The starting design is a 118-residue nanobody (VHH) that sets its three binding loops, the CDRs, against a largely helical face of its target, a DUF2249 domain-containing protein from Halomicrobium.

Target sequence: MAATRLDLRDVPPSERHPMIHTAFETLDSGEALEIVNDHEPRPLFYEFQAEVDAFDAESYVCERREEGKYVATLPKQ

Starting nanobody: QVQLVESGGGLVQAGGSLRLSCVVSGSSISSNILGWYRQAPGKQRELVAAIFSGGSALYVDSVKGRFTISKDNAKKTVYLQMNSLKPEDTADYFCNLWLDYTGGDQVWGQGTQVTVSS

Every complex described here is a computed model, and every binding outcome is a prediction rather than a measurement. Residues are numbered sequentially along each chain, not by an antibody scheme.

In CDR1, I33 rests on the target's P43 and E47. In CDR2, F52 lies along the target helix that carries Y46 to E51, while residues 53 to 56 hydrogen-bond to its glutamates E47 and E51. In CDR3, Y101 sits between that helix and the one carrying H17, flanked by D100 and T102, which both engage target R16.

## Trial 1: I33→D + G104→A

The binder's I33 covers target P43 and E47, while G104 only grazes target H39. With I33→D + G104→A included, the binder is predicted to fall far behind the running best, which for now is the starting design. No reliable pose emerges. Aspartate beside E47 may be repelled, though the changes are not tested separately.

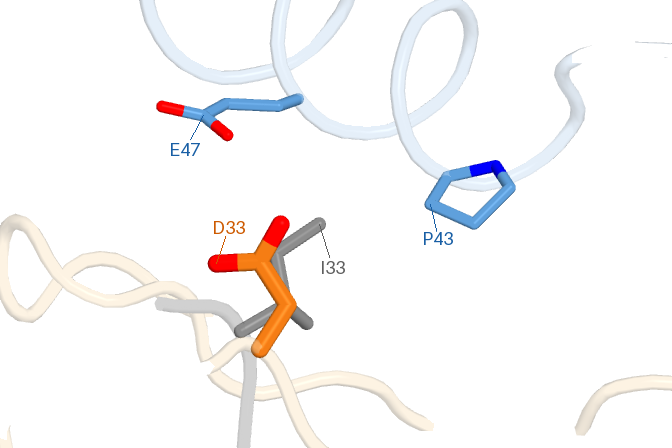
I33→D near target P43 and E47, with the old side chain gray, the new one orange and target residues blue. In every panel, a dashed line is a polar contact in that particular model; the text counts only contacts that most of the models share.

## Trial 2: S31→H + Y101→S

S31 brushes target H17. Y101 lies against the target's H17, I20, H21, L44 and E47, hydrogen-bonding to H21 and E47. Between the running best and this variant, the better predicted binder is the running best. H31 leans on H17, but S101 keeps only a backbone bond to L44, and the binder's T102 loses target R16. Removing the ring probably costs more than histidine adds.

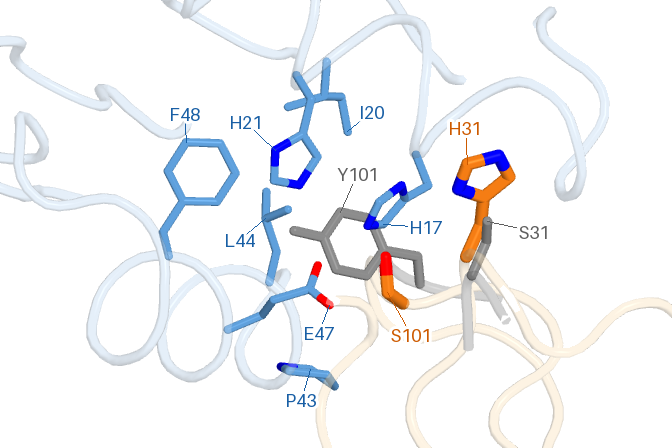
Y101→S + S31→H, with target residues including H17, I20 and L44.

## Trial 3: F52→Y + L99→Y

F52 spans the target's Y46, E47, A50 and E51, and L99 just reaches target P13. Together the changes are predicted to weaken binding. Y52 keeps the same partners and Y99 settles against P13, so the contacts do not explain the decline.

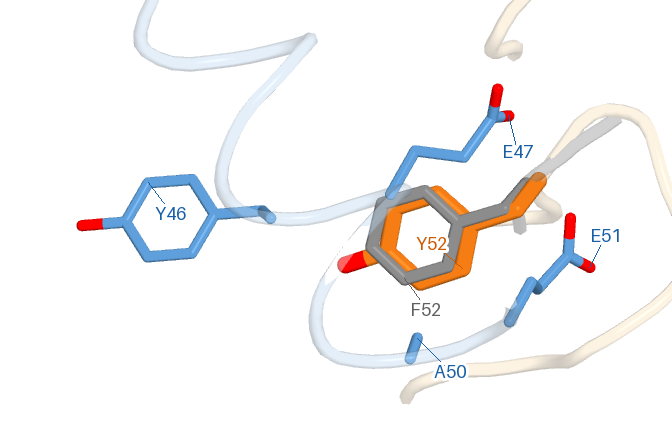
F52→Y beside target Y46, E47, A50 and E51.

## Trial 4: F52→L + S53→T + G104→L

F52 covers the target's Y46 to E51 stretch, S53 hydrogen-bonds to target H17 and E47, and G104 skims target H39. The binder bearing these changes performs far worse than the running best in the prediction. It cannot be placed with confidence. Losing the flat ring or adding a branch at position 53 could disturb CDR2, but no single change can be blamed.

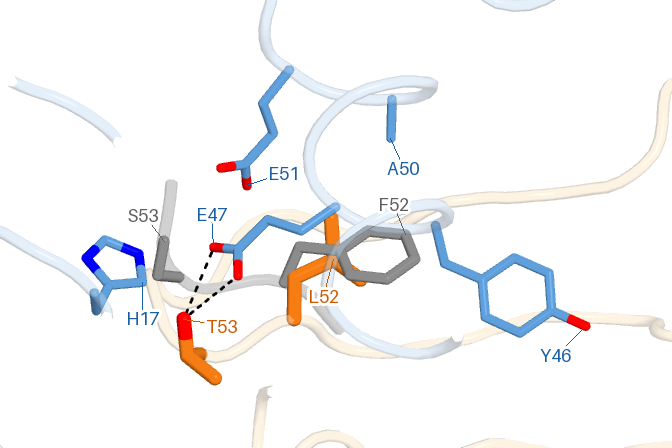
F52→L + S53→T, with target residues including H17, Y46 and E47.

## Trial 5: D100→H + Y101→R

D100 touches target P13 and forms a salt bridge with R16, close to the like charge of target D38. Y101 fills the space between the helices. As long as it carries this pair, the binder is expected to trail the running best badly. Its pose is uncertain. Plausibly, the salt bridge is lost and arginine suits the partly nonpolar site poorly.

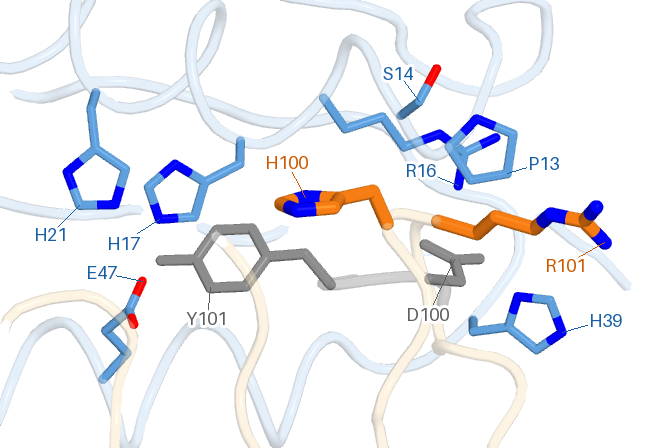
Y101→R + D100→H laid onto the earlier design's pose, near target R16, H17 and E47.

## Trial 6: W98→Y + T102→I

W98 rests on target P43, and T102 hydrogen-bonds to target R16 and N37. Of the two designs, the prediction favors the running best by a wide margin. Y98 still meets P43. I102 gives up threonine's hydrogen bonds for wider packing, reaching target L8, P41 and L44, and a backbone bond to H39. The lost hydroxyl may matter, as may the smaller ring at 98.

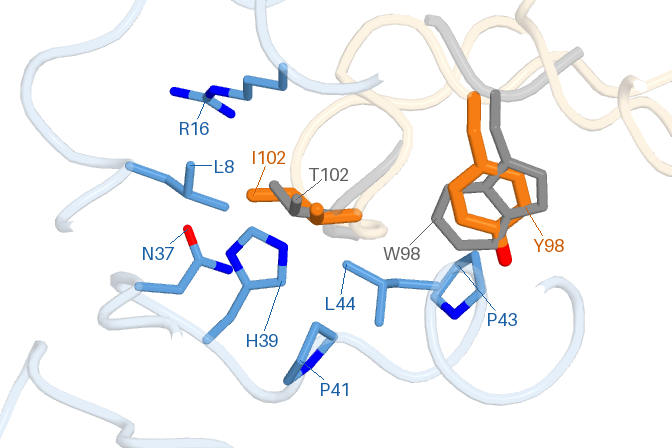
T102→I + W98→Y, with target residues including R16, N37 and P43.

## Trial 7: S31→T + Y101→N

S31 sits at the edge of target H17, and Y101 reaches across to target I20, H21 and L44. These changes lower the computed binding strength. T31 meets H17, and N101 touches H17 and bonds to target E47 and the L44 backbone, but no longer reaches I20 or H21. The binder's T102 and G104 gain backbone bonds to target H39, while T102 loosens on R16 and N37. Polar contacts apparently cannot replace the ring.

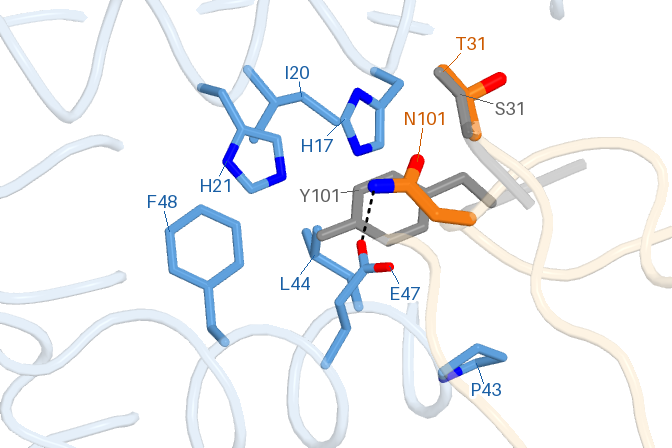
Y101→N + S31→T, with target residues including H17, L44 and E47.

## Trial 8: I33→D + S53→T

I33 and S53 both contact target E47, the first by packing and the second by hydrogen bonding. The variant falls far short of the running best in the model. No dependable pose is found. Each change has appeared in another large predicted loss, but never alone, so either could be responsible.

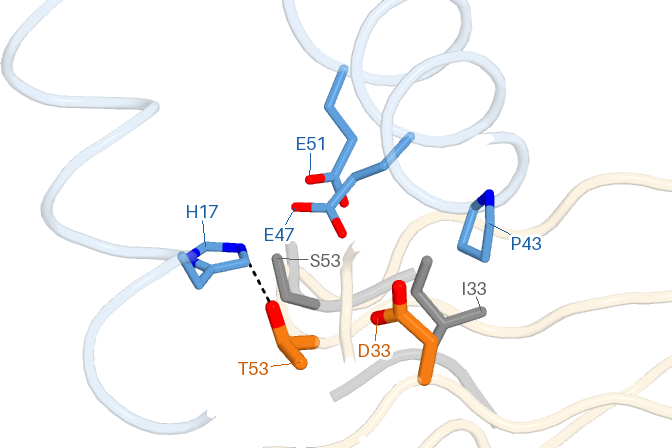
S53→T + I33→D near target H17, P43, E47 and E51.

## Trial 9: F52→S + G55→S

F52 lies along the target helix, and the G55 backbone bonds to target E51. With both serines in place, the binder is expected to underperform the running best. S52 hydrogen-bonds to E51, but the backbone bonds from binder residues 53 to 55 disappear. The binder's L47 and L58 now touch target Y46, suggesting that the interface shifts when the ring is gone.

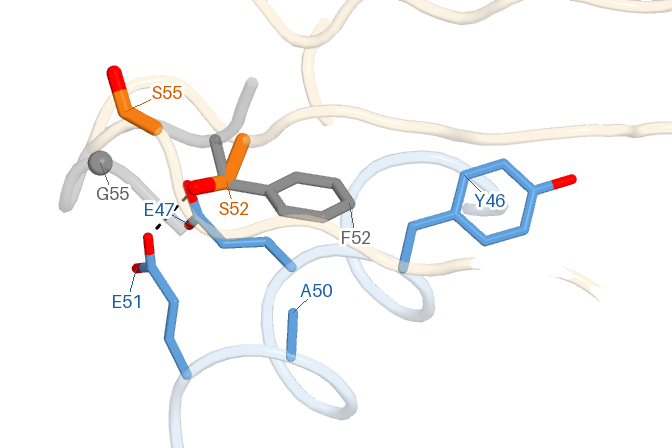
F52→S + G55→S beside target Y46, E47, A50 and E51.

## Trial 10: S31→L + G54→D + S56→D

S31 lightly touches target H17. G54 and S56 hold target E51 through their backbones, and S56 adds its hydroxyl. Here the running best is by far the stronger predicted binder. The variant has no trustworthy pose, possibly because the new carboxylates repel E51.

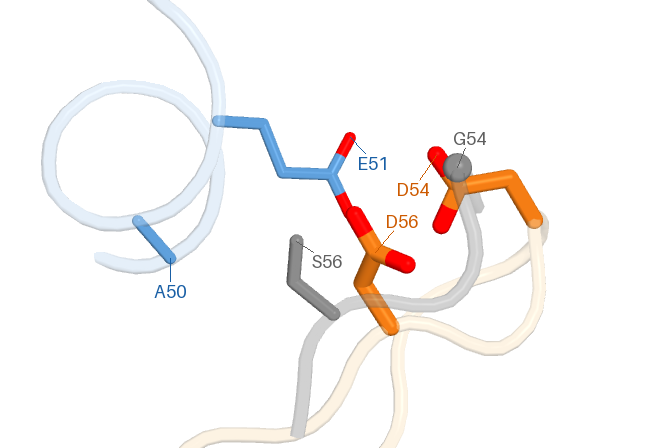
S56→D + G54→D near target A50 and E51.

## Trial 11: G55→V + S56→L

G55 and S56 both hydrogen-bond to target E51. Replacing them sharply weakens predicted binding. The model cannot settle on a placement. Leucine has no hydroxyl to offer, and valine may resist a backbone shape that glycine adopts easily.

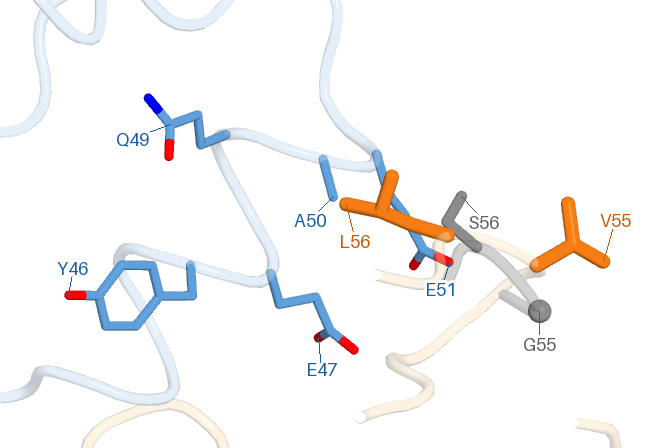
S56→L + G55→V laid onto the earlier design's pose, near target Y46, A50 and E51.

## Trial 12: Y101→T + G104→L

Y101 bridges the target's helices, while G104 hardly meets target H39. The binder with this pair does worse than the running best in the prediction. L104 now lies against H39, but T101 retains only the backbone bond to target L44, and T102 loses part of its hold on target R16 and N37. Again, added contact elsewhere seems not to repay the missing ring.

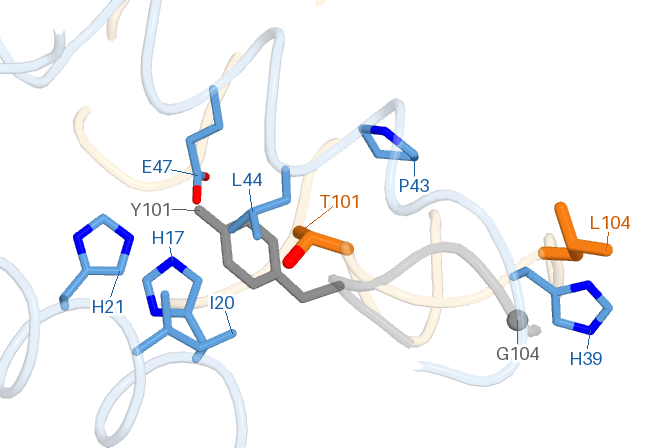
Y101→T + G104→L, with target residues including I20, H39 and L44.

## Trial 13: Y101→V + T102→M

Y101's partners include target H17, I20 and L44, and T102 bonds to target R16 and N37. While these changes are present, the binder is predicted to lag behind the running best. V101 keeps only H17 and L44. M102 extends to target L8, I20 and I35 and makes a backbone bond to H39, but loses the bonds to R16 and N37. More nonpolar contact at 102 apparently fails to offset the combined losses.

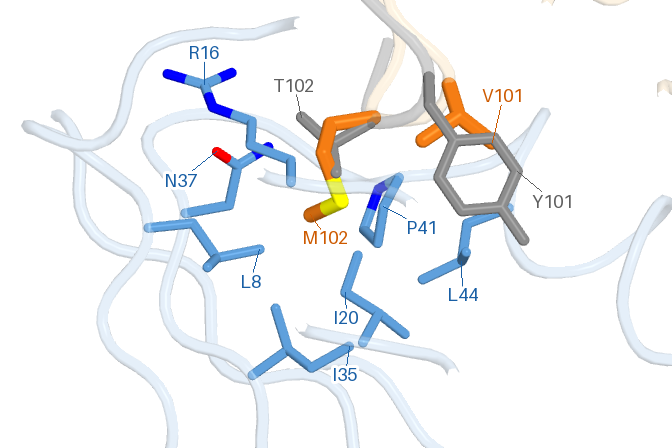
T102→M + Y101→V, with target residues including L8, I20 and I35.

## Trial 14: G54→H + S56→R

G54 and S56 are part of the hydrogen-bond network around target E51. Set against this variant, the running best has the stronger modelled binding. H54 makes no lasting contact, and R56 touches E51 without bonding to it. An opposite charge nearby seems a poor substitute for well-placed hydrogen bonds.

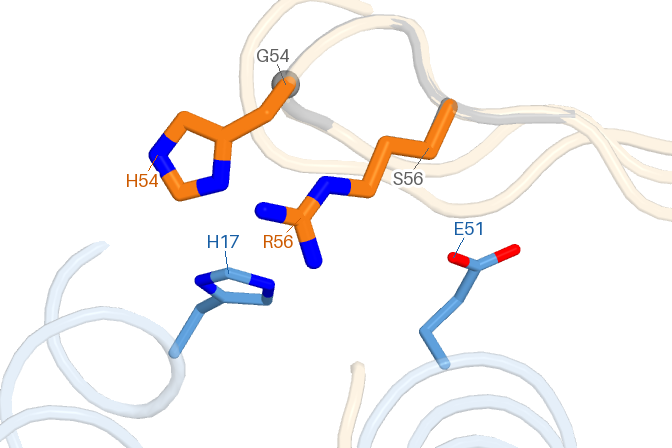
S56→R + G54→H near target H17 and E51, with the old binder laid onto the new pose.

## Trial 15: F52→N + S56→R

F52 covers the target's Y46, E47, A50 and E51, and S56 bonds to E51. The pair greatly reduces predicted binding. With no credible pose, one can only infer that removing both the ring and the hydroxyl leaves CDR2 too little grip.

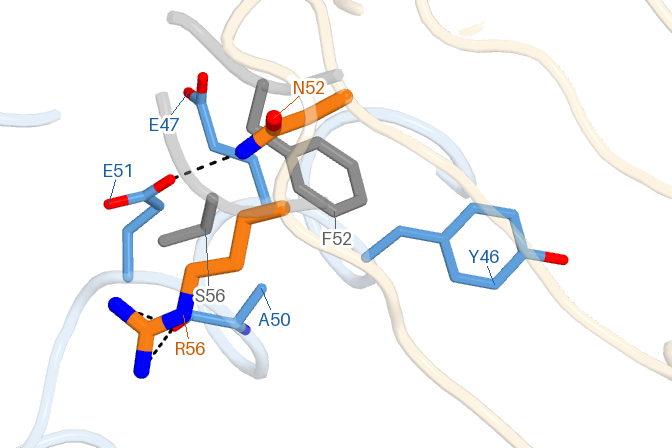
F52→N + S56→R beside target Y46, E47, A50 and E51.

## Trial 16: S31→P + I33→V + S53→N

S31 grazes target H17, I33 rests on target P43 and E47, and S53 bonds to H17 and E47. With these changes included, the binder is predicted to outbind the running best, and all three carry forward. P31 and N53 lie against H17, N53 keeps the backbone bond to E47, and V33 touches only P43. The binder's Y101 and T102 gain packing on target P43 and N37, respectively. A closer overall fit may outweigh serine's lost bonds, though no change earns the credit alone.

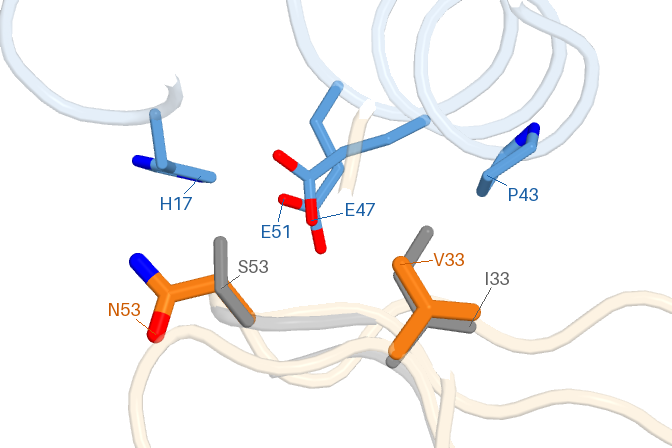
S53→N + I33→V near target H17, P43, E47 and E51.

## Trial 17: N53→S + Y101→F

In the new running best, N53 leans on target H17, and Y101 hydrogen-bonds to target H21 and E47. Of the two designs, the better predicted binder is the variant, which becomes the running best. S53 restores side-chain bonds to H17 and E47. F101 loses H21 and the hydroxyl's bonds, but keeps its other contacts and reaches target F48. This suggests that the ring matters more than the hydroxyl, although the returning serine may contribute to the gain.

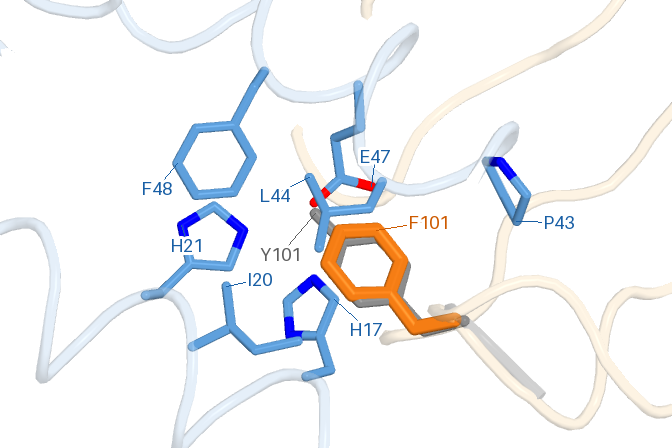
Y101→F, with target residues including I20, L44 and F48.

## Trial 18: S53→A + G54→E + L58→D

S53 bonds to target H17 and E47, G54 bonds to target E51, and L58 brushes target Y46. These changes weaken computed binding, so the running best stays. A53 keeps only its backbone bond, and D58 has no stable partner. E54 retains the backbone bond but presses against E51. The lost hydroxyl and the neighboring negative charges are both plausible costs.

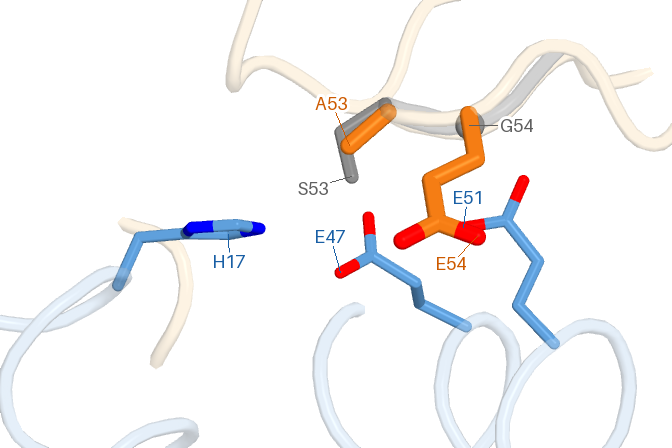
S53→A + G54→E near target H17, E47 and E51.

## Trial 19: P31→S + G54→R

In the running best, P31 now only skims target H17, and G54 meets target E51 through its backbone. The binder bearing this pair is predicted to outperform the running best, and both changes are kept. S31 rests against H17. R54 preserves the backbone bond, lies along E51 and bonds to that residue's backbone, while S53 also gains a bond to E51. Arginine probably reinforces the existing network, though its effect is not separated from that of P31→S.

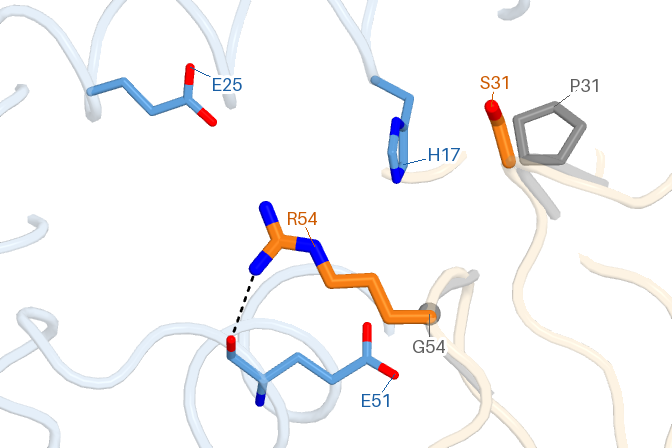
G54→R + P31→S near target H17, E25 and E51.

## The resulting design

The overall best comes from trial 19 and is predicted to bind far better than the start, with a confidently modelled interface. Positions 31 and 53 have returned to serine, leaving I33→V + G54→R + Y101→F.

Final nanobody: QVQLVESGGGLVQAGGSLRLSCVVSGSSISSNVLGWYRQAPGKQRELVAAIFSRGSALYVDSVKGRFTISKDNAKKTVYLQMNSLKPEDTADYFCNLWLDFTGGDQVWGQGTQVTVSS

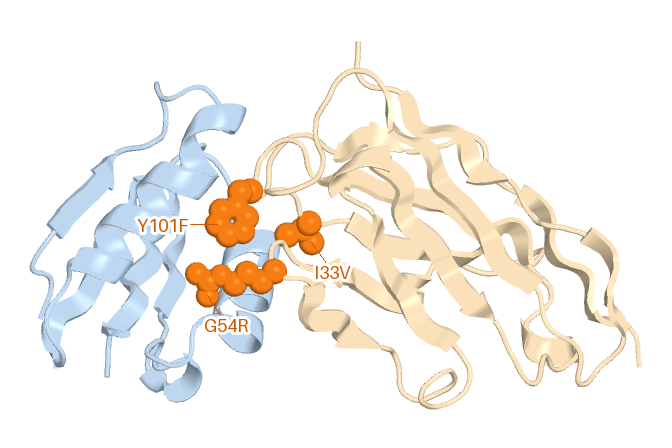
The whole final complex, with the target pale blue, the binder pale orange and side chains that differ from the start as orange spheres.

## What this target wants

The predictions favor aromatic rings at binder positions 101 and 52. Phenylalanine at 101 fits among the target's H17, I20, P43, L44, E47 and F48, and every variant with a nonaromatic residue there loses ground. Phenylalanine at 52 covers the Y46 to E51 stretch, and no variant replacing it keeps pace, even with tyrosine.

Around the target's E47 and E51, the predictions favor a loop rich in hydrogen-bond donors: serine at 53 and 56, glycine at 55 and arginine at 54. Elsewhere, the favored design places valine at 33 and tryptophan at 98 on target P43, aspartate at 100 opposite R16, and threonine at 102 against R16 and N37.

The predictions disfavor acidic side chains at 33, 54 and 56, bulky replacements at 55 and 56, and trading the polar bonds of T102 for nonpolar bulk. Because every trial combines changes, these preferences are inferences from groups of changes rather than isolated effects.